Student: The target is the bacterial nitrogen regulatory protein P-II: MYLLIAVINNEQVLEDLVTGWIDMGITEATVAETTDLLQLISNNIPIFAGFRTMTTGGSTHNKTIFTAVEDKELLEKATGFIQSLFRQTGKPSQGFYFVVPLVDKGALGLEAL

The starting binder is an antibody Fv: VH: EVQLLESGGGLVQPGGSLRLSCAASGFTISDNSMSWVRQAPGKGLEWVSAISLIGDKTYYADSVKGRFTISRDNSKNTLYLQMNSLRAEDTAVYYCAKGFFFLGYWGQGTLVTVSS VL: DIQMTQSPSSLSASVGDRVTITCRASQSVNGFLNWYQQKPGKAPKLLIYAASLLQSGVPSRFSGSGSGTDFTLTISSLQPEDFATYYCQQSTIRSPITFGQGTKVEIK

Co-folded model of the target and the binder:
């Protein structure tokens, strides 16, 4: 069981990513608004504002997606899909992802999702 | 269990209009992308239209663009295909399917016949 | 548009035979290729998604492989219930969804 964390700087690619993952049966992802370190520096120190353009293509923030993936084969297809989507943009520095072994997870509330 | 049930097919004259419905159960239609795929008698599969999960973006095959409109009613958990300016080549079994990149679940189809 | 060409258009095989169906895309689809089975008078059924992942409930005698432009569906030991037409389908971001023309598998 794995935790996949994807940091996505491109809103259009995010929509396509979520669409493909839901089709694959990855339906329990969580999305958060995030800011990377270099983006934080360029937002707060005007002489570094050009870094924001280089790192995000002009976007002021990014999105981070968290999802548990139960098996390795599905994980490899999920990450392959991310890589294929970003290759098609032709742009560098559009995001990154981490894969972490997941020891345990639990649903909170009346029934699991 | 995921189930899709198409309805609204029938015989219609060229130039006429018809609205297909696809009732979904076992999942929430607003949380998923949905597609229409058709199959002319004795022919292969042809993708017709899709509606994206996000932003309700709609997509159409060139053969139907401007004549067909995909939509959904989330309160009824139902997908629609409004077909206008129908032609003989639109005669087919129309399937609704759950998905956009992967069509994992299909209905049984509804026959649309555009009279010759 | 990305054109999908299946080969062969039809084949006849005996129960127990290994059957291979190929699908070729006019442009790279990077493994975003699916395989469907359709029996006469029935809706299509997804067999393989993302080139090589088996859909739930599909027998393990079905397998998919390939990348880029060239893909294969293999049935390792053909069974009587595998008499059907098989379609490949691509769904890249930059192209409308397209299906191959189909491959009819007939049991001798």
């Amino acid at each position: 069981m794995y935790l996949l964390i994807a940091v996505i700087n491109n809103e259009q690619v995010l929509e396509d990513l979520v669409t493909g993952w839901i089709d694959m049966g990855i339906t329990e992802a969580t999305v958060a608004e995030t800011t990377d370190l270099l983006q934080l520096i360029s937002n707060n120190i005007p002489i570094f504002a050009g870094f924001r353009t280089m790192t995000t293509g002009g976007s002021t923030h990014n999105k981070t997606i968290f999802t548990a993936v139960e098996d390795k084969e599905l994980l490899e297809k999920a990450t392959g899909f991310i890589q294929s989507l970003f290759r098609q943009t032709g742009k560098p520095s559009q995001g990154f992802y981490f894969v972490v072994p997941l020891v345990d997870k639990g649903a909170l509330g009346l029934e699991a999702l | 269990e995921v189930q899709l049930l198409e309805s609204g097919g029938g015989l219609v004259q060229p130039g006429g209009s018809l609205r297909l419905s696809c009732a979904a159960s076992g999942f929430t239609i607003s949380d998923n992308s949905m597609s229409w795929v058709r199959q002319a008698p004795g022919k292969g599969l042809e993708w017709v239209s899709a509606i994206s999960l996000i932003g309700d973006k709609t997509y159409y095959a060139d053969s139907v663009k401007g004549r067909f409109t995909i939509s959904r009613d989330n309160s009824k958990n139902t997908l629609y295909l409004q077909m206008n300016s129908l032609r003989a080549e639109d005669t087919a079994v129309y399937y609704c399917a759950k998905g956009f990149f992967f069509l994992g679940y299909w209905g049984q189809g509804t026959l649309v016949t555009v009279s010759s | 548009d990305i054109q999908m060409t299946q080969s062969p258009s039809s084949l006849s095989a005996s129960v127990g035979d290994r059957v291979t169906i190929t699908c070729r895309a006019s442009q790279s689809v990077n493994g975003f290729l699916n395989w469907y089975q359709q029996k006469p008078g029935k809706a299509p059924k997804l067999l393989i998604y993302a080139a090589s992942l088996l859909q739930s409930g599909v027998p393990s005698r079905f397998s998919g492989s390939g990348s880029g432009t060239d893909f294969t569906l293999t049935i390792s030991s053909l069974q009587p219930e595998d008499f059907a037409t098989y379609y490949c389908q691509q769904s890249t971001i930059r192209s409308p969804i397209t299906f191959g023309q189909g491959t009819k598998v007939e049991i001798k």

How does it sit?

Tutor: It lies across a helical face. These structures and binding effects are computed, not measured. Numbering is sequential along each chain; binder residues are labelled heavy or light, and the rest are the target's.

In CDR-H3, heavy Phe100, Phe101 and Phe102 hydrogen-bond to Asp23 through their backbone, and pack around Thr19, Met24 and Phe81. CDR-H2 covers Glu15, Val18 and Ile22, while the light chain runs from Glu73 to Gln88.

Student: Does heavy I54V/light I93S make a better or a worse binder?

Tutor: A better one, by prediction, and it becomes the current lead. Heavy Val54 keeps the isoleucine's packing on Glu15 and Val18. In CDR-L3, light Ser93 only grazes Asp16, where isoleucine lay against Asp16, Leu85 and Gln88. The pose shifts, bringing heavy Phe101 onto Asp16, so smaller side chains may let the binder settle differently.

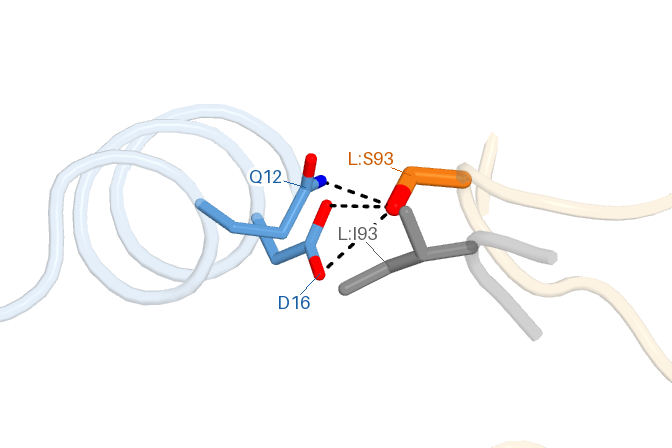
Light I93S near target Gln12 and Asp16, with the old binder laid onto the new pose (old side chain gray, new orange, target blue). Throughout, dashed lines are the polar contacts of just the one model drawn; the text goes by what most predictions agree on, which may be fewer bonds.

Student: Would heavy S52G/heavy L53S/light Y49K hurt its grip?

Tutor: Yes, predicted binding weakens greatly, and no reliable pose emerges. Heavy Leu53 had covered Ile22, and light Tyr49, in the framework, had touched Met24 and Lys77. Lost hydrophobic packing or a lysine facing Lys77 could be responsible.

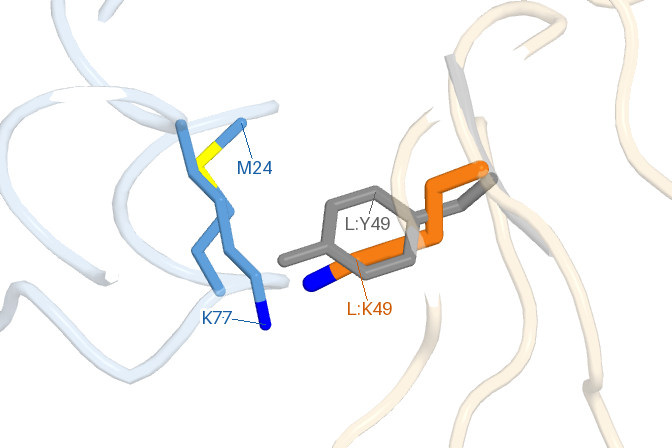
Light Y49K with target Met24 and Lys77, the variant laid onto the earlier pose.

Student: Would heavy S52P/heavy F102M/light L53Y/light S93N be preferred over the current lead?

Tutor: No, the lead is predicted to bind better. Heavy Met102 still reaches Asp23 and Met24, light Tyr53 moves from Lys77 to Gly80, and the other two contribute little contact. Nothing singles out a cause.

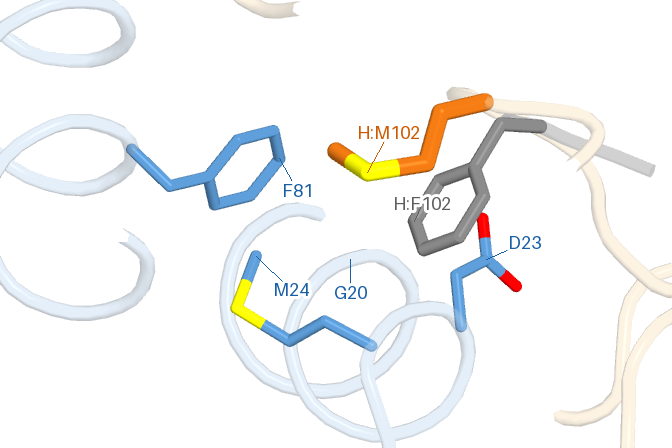
Heavy F102M with target Gly20, Asp23, Met24 and Phe81.

Student: In which direction does heavy V54H/light R94Q push binding?

Tutor: Downward, in the prediction. Heavy His54 loses the valine's hold on Glu15 and Val18, a spot that may favor a compact aliphatic group. Light Gln94 gives up the arginine's contact with Gln12 and merely brushes Gln88.

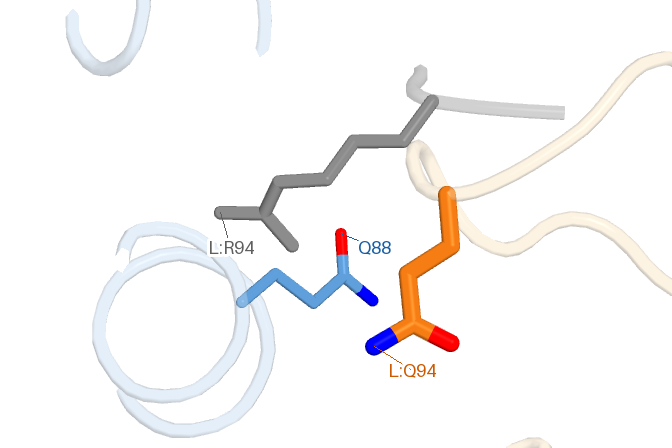
Light R94Q near target Gln88, the old binder laid onto the new pose.

Student: Does light N30D/G31H/L53F/T92Y reduce affinity?

Tutor: No, it raises predicted affinity, and this variant becomes the lead. In CDR-L1, light Asp30 turns a glancing contact into a hydrogen bond with Ser84 and a salt bridge with Arg87. Light Tyr92 packs against Gln88 and adds a backbone hydrogen bond, where threonine had no steady contact. Light His31 stays peripheral and light Phe53 remains on Lys77. The new polar bonds plausibly help, though no replacement is isolated.

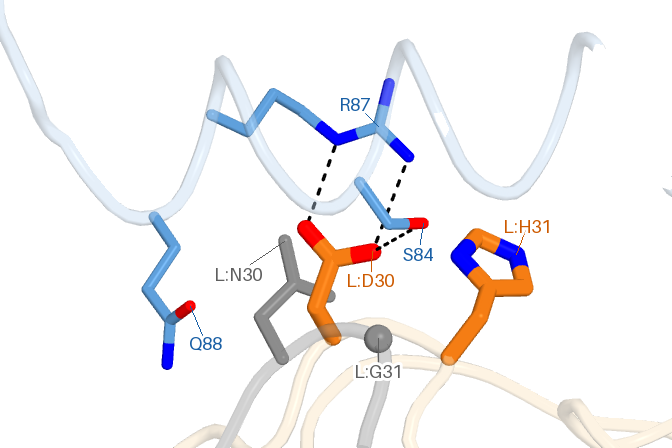
Light N30D/G31H with target Ser84, Arg87 and Gln88.

Student: After light F32V/L54N, does the binder attach better?

Tutor: No, it is expected to attach less well. Light Phe32 spanned Phe81, Ser84 and Leu85, a largely hydrophobic patch that valine seems too short to cover. Light position 54 also loses its backbone hydrogen bond to Lys77.

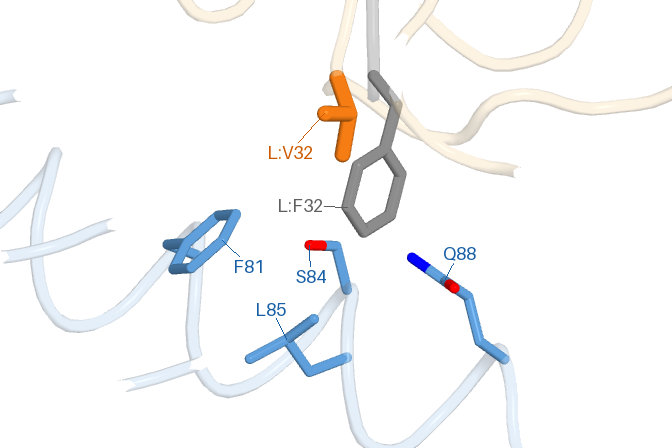
Light F32V with target Phe81, Ser84, Leu85 and Gln88.

Student: Is heavy N32R/heavy L53Y/light L54W a better or a worse binder?

Tutor: Worse, as modelled. Heavy Arg32 reaches Thr27, heavy Tyr53 extends beyond Ile22 to Val18 and Thr19, and light Trp54 keeps the backbone bond to Lys77. The contacts expand, so they don't explain the decline.

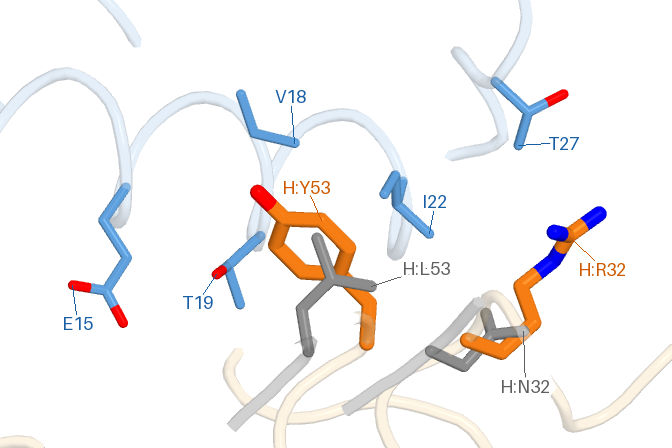
Heavy L53Y/N32R with target Glu15, Val18, Thr19, Ile22 and Thr27.

Student: Would light Y49G hurt the grip?

Tutor: No, predicted binding improves greatly, giving a new lead. The tyrosine packed on Met24 and Lys77 and hydrogen-bonded to the latter; glycine makes no steady contact. But heavy Phe102 now reaches Lys77, heavy Phe101 meets Gly20, and heavy Leu53 meets Thr19. This lone replacement suggests that the framework ring kept the heavy loops from seating closely.

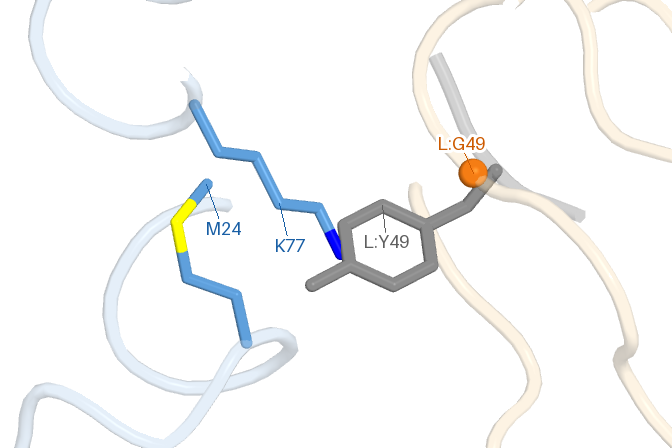
Light Y49G with target Met24 and Lys77.

Student: Would heavy G99Y/F101H be preferred over the lead?

Tutor: No, the lead is predicted to bind far better, and the variant has no dependable pose. Heavy Gly99 sat just beside Asp23, while heavy Phe101 lay among Asp16, Thr19, Gly20 and Phe81. Tyrosine may crowd the loop, and histidine may be too polar for that site.

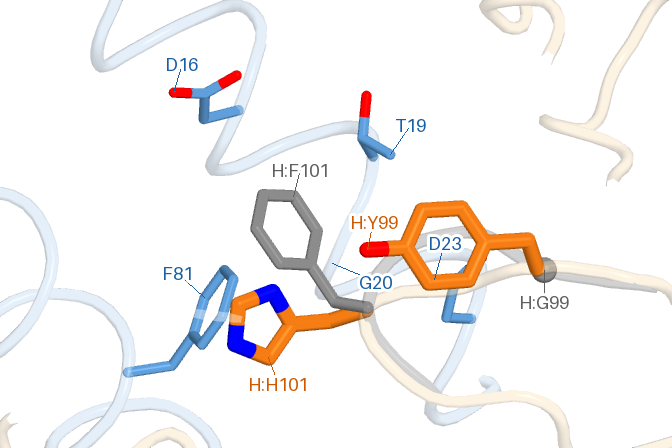
Heavy F101H/G99Y with target Asp16, Thr19, Gly20, Asp23 and Phe81, the variant laid onto the earlier pose.

Student: Which way does heavy N32S/light Q55K move binding?

Tutor: Sharply downward, by prediction. Heavy position 32 only skims Ile22 either way. Light Gln55 had hydrogen-bonded to Lys77, whereas lysine makes no steady contact, perhaps because like charges repel. Heavy Phe101 also leaves Gly20.

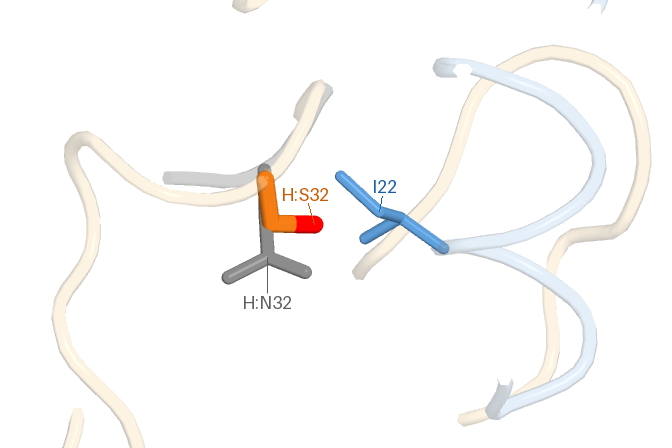
Heavy N32S with target Ile22.

Student: Does heavy F102Y/light Y92R reduce affinity?

Tutor: Yes, computed affinity falls a long way. Heavy Tyr102 keeps most of the phenylalanine's contacts but loses Gly20, and light Arg92 loses the backbone bond to Gln88. Light Ser93 gains hydrogen bonds, evidently without compensating. The added hydroxyl may fit poorly near Met24 and Phe81, though either replacement could be responsible.

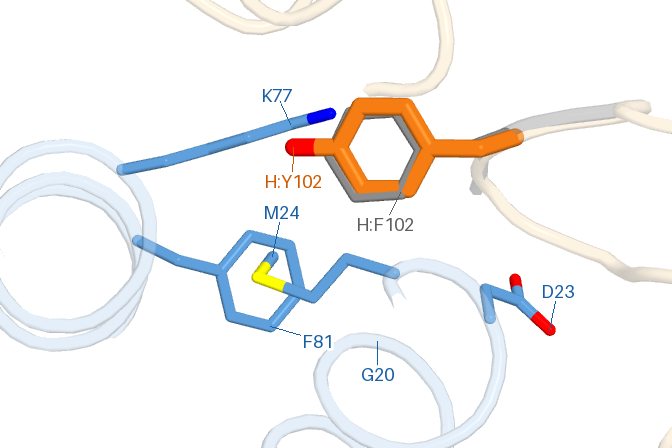
Heavy F102Y with target Gly20, Asp23, Met24, Lys77 and Phe81.

Student: With heavy G99K, does it attach better?

Tutor: No, it is predicted to attach far less well, with no convincing pose. A lysine near Asp23 looks attractive for its charge, but, as with tyrosine here, the loop may need glycine's small size or backbone freedom. This time the replacement stands alone.

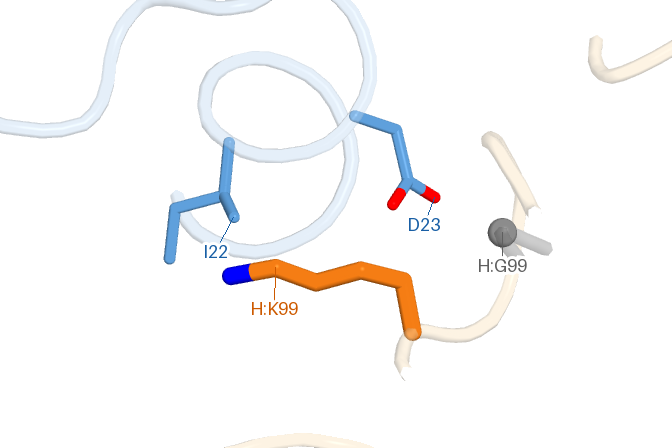
Heavy G99K with target Ile22 and Asp23.

Student: Does heavy L53Y/heavy F102L/light D30W make it better or worse?

Tutor: Much worse, in the prediction, and its placement is uncertain. It removes the ring bridging Met24, Lys77 and Phe81, takes away the charge paired with Arg87, and adds bulk by Ile22. Any of these could matter.

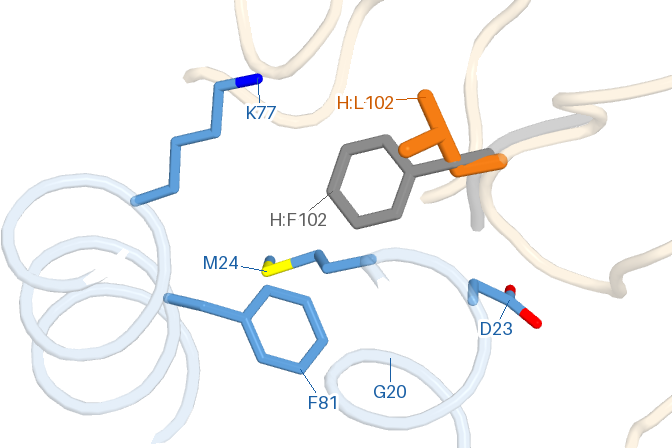
Heavy F102L with target Gly20, Asp23, Met24, Lys77 and Phe81.

Student: Would heavy L53M/heavy F101M/light D30G hurt the grip?

Tutor: Yes, modelled binding weakens greatly. Heavy Met101 keeps Thr19, Phe81 and the backbone bond to Asp23, but loses Asp16 and Gly20. Heavy Met53 lets go of Thr19, and light Gly30 forfeits the bonds to Ser84 and Arg87. The interface seems to loosen in several places at once.

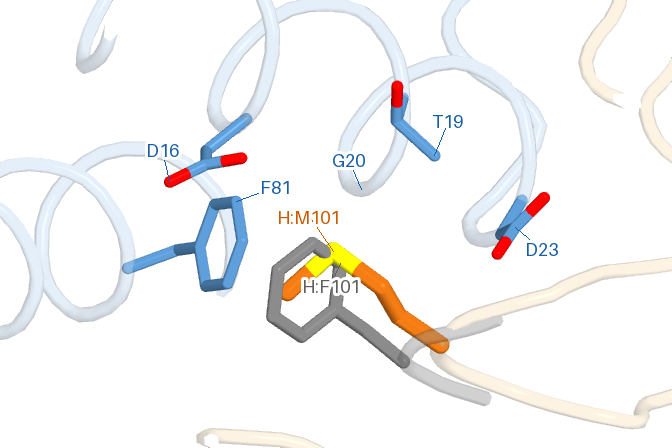
Heavy F101M with target Asp16, Thr19, Gly20, Asp23 and Phe81.

Student: Would heavy L53V/heavy K57R/light I97Q be preferred over the lead?

Tutor: Yes, it is predicted to bind better and takes over as lead. Heavy Val53 keeps Ile22 but leaves Thr19, while neighboring heavy Val54 gains Val18. Heavy Arg57 preserves the salt bridge to Glu15, and light position 97 stays out of contact. CDR-H2 may fit more snugly, but the contacts offer little explanation.

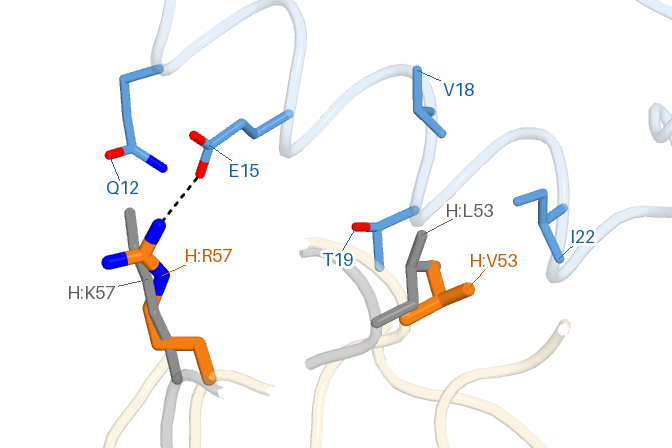
Heavy L53V/K57R with target Gln12, Glu15, Val18, Thr19 and Ile22.

Student: In which direction does heavy S52A/light F32S/light L54Y push binding?

Tutor: Steeply downward, as computed. Light Ser32 abandons the packing on Phe81 and Leu85, and light Tyr92 and Arg94 lose their hydrogen bonds to Gln88. Heavy Ala52 loses a faint touch on Thr19, and light Tyr54 settles against Glu73. As with valine earlier, the missing ring is a likely contributor.

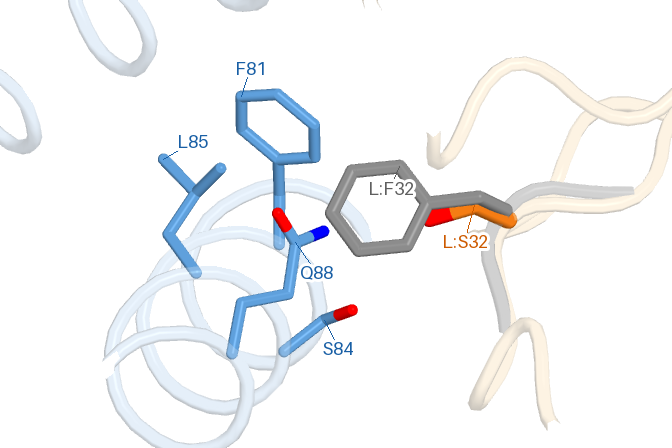
Light F32S with target Phe81, Ser84, Leu85 and Gln88.

Student: Does heavy F101Y/light F32Y reduce affinity?

Tutor: Yes, predicted affinity drops. Light Tyr32 keeps its packing and adds hydrogen bonds to Gln88 and the Leu85 backbone, but light Arg94 loses its own to Gln88. Heavy Tyr101 loses Asp16. Burying hydroxyls may cost more than the new bonds repay.

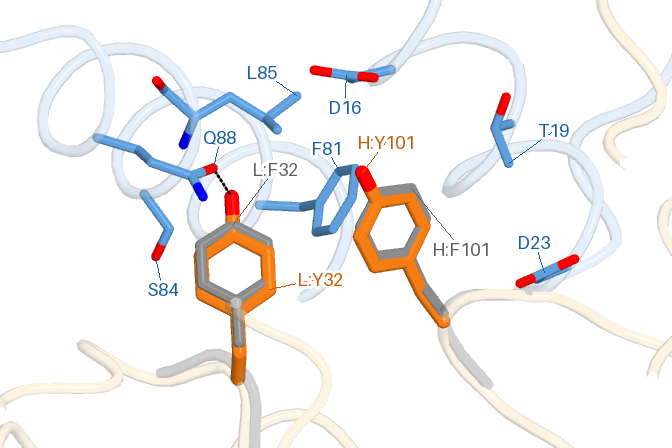
Heavy F101Y and light F32Y with target Asp16, Thr19, Asp23, Phe81, Ser84, Leu85 and Gln88.

Student: After heavy F100L/light D30N/light F53L/light R94I, does it attach better?

Tutor: No, far less well, by prediction. Light Asn30 and Ile94 lose the salt bridges to Arg87 and Asp16, along with hydrogen bonds to Ser84 and Gln88. Light Leu53 slides from Glu73, Glu76 and Lys77 to Gly80 and Phe81, while heavy Leu100 keeps its contacts. The lost charge pairs probably contribute.

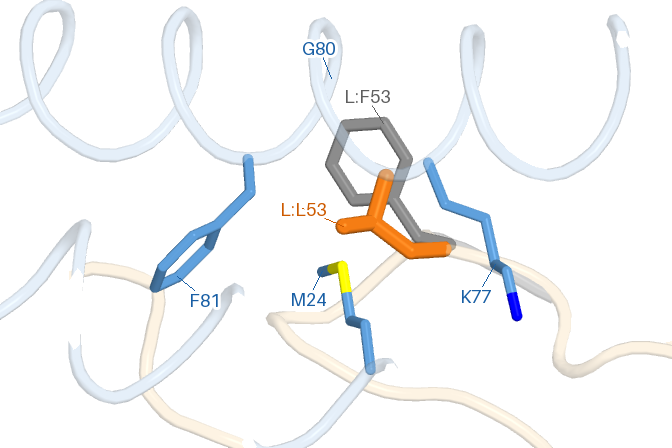
Light F53L with target Met24, Lys77, Gly80 and Phe81, the old binder laid onto the new pose.

Student: Which design comes out best overall?

Tutor: The one carrying heavy L53V/I54V/K57R and light N30D/G31H/Y49G/L53F/T92Y/I93S/I97Q. It is predicted to bind far better than the start, with a confidently modelled interface.

Its sequence: VH: EVQLLESGGGLVQPGGSLRLSCAASGFTISDNSMSWVRQAPGKGLEWVSAISVVGDRTYYADSVKGRFTISRDNSKNTLYLQMNSLRAEDTAVYYCAKGFFFLGYWGQGTLVTVSS VL: DIQMTQSPSSLSASVGDRVTITCRASQSVDHFLNWYQQKPGKAPKLLIGAASFLQSGVPSRFSGSGSGTDFTLTISSLQPEDFATYYCQQSYSRSPQTFGQGTKVEIK

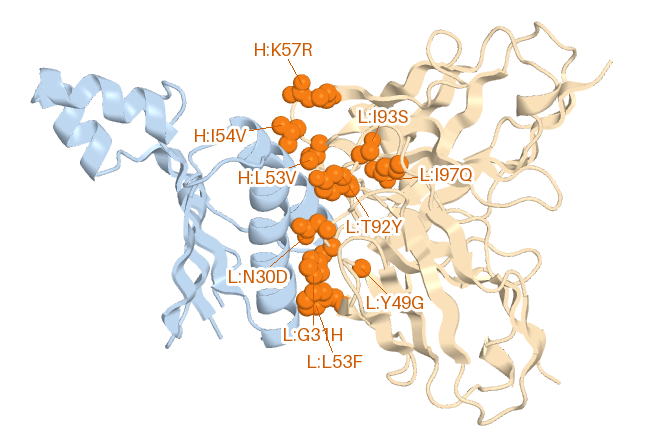
The final complex, target pale blue and binder pale orange, with side chains that differ from the start as orange spheres.

Student: What does this target want from a binder?

Tutor: The predictions favor phenylalanines at heavy 100 to 102, with their backbone bonded to Asp23, and at light 32, over Phe81 and Leu85. Compact valines at heavy 53 and 54 suit Ile22 and Val18, and light Phe53 lies along Lys77.

Around that core they favor complementary charges: heavy Arg57 to Glu15, light Asp30 to Arg87, and light Arg94 to Asp16. Light Gln55 and Tyr92 add hydrogen bonds to Lys77 and Gln88.

The clearest evidence, from single replacements, favors glycine at both heavy 99 and light 49. More tentatively, since these changes came in groups, avoid lysine near Lys77, neutralizing the salt bridges, and shrinking or hydroxylating the central rings. Extra contacts alone do not ensure better predicted binding.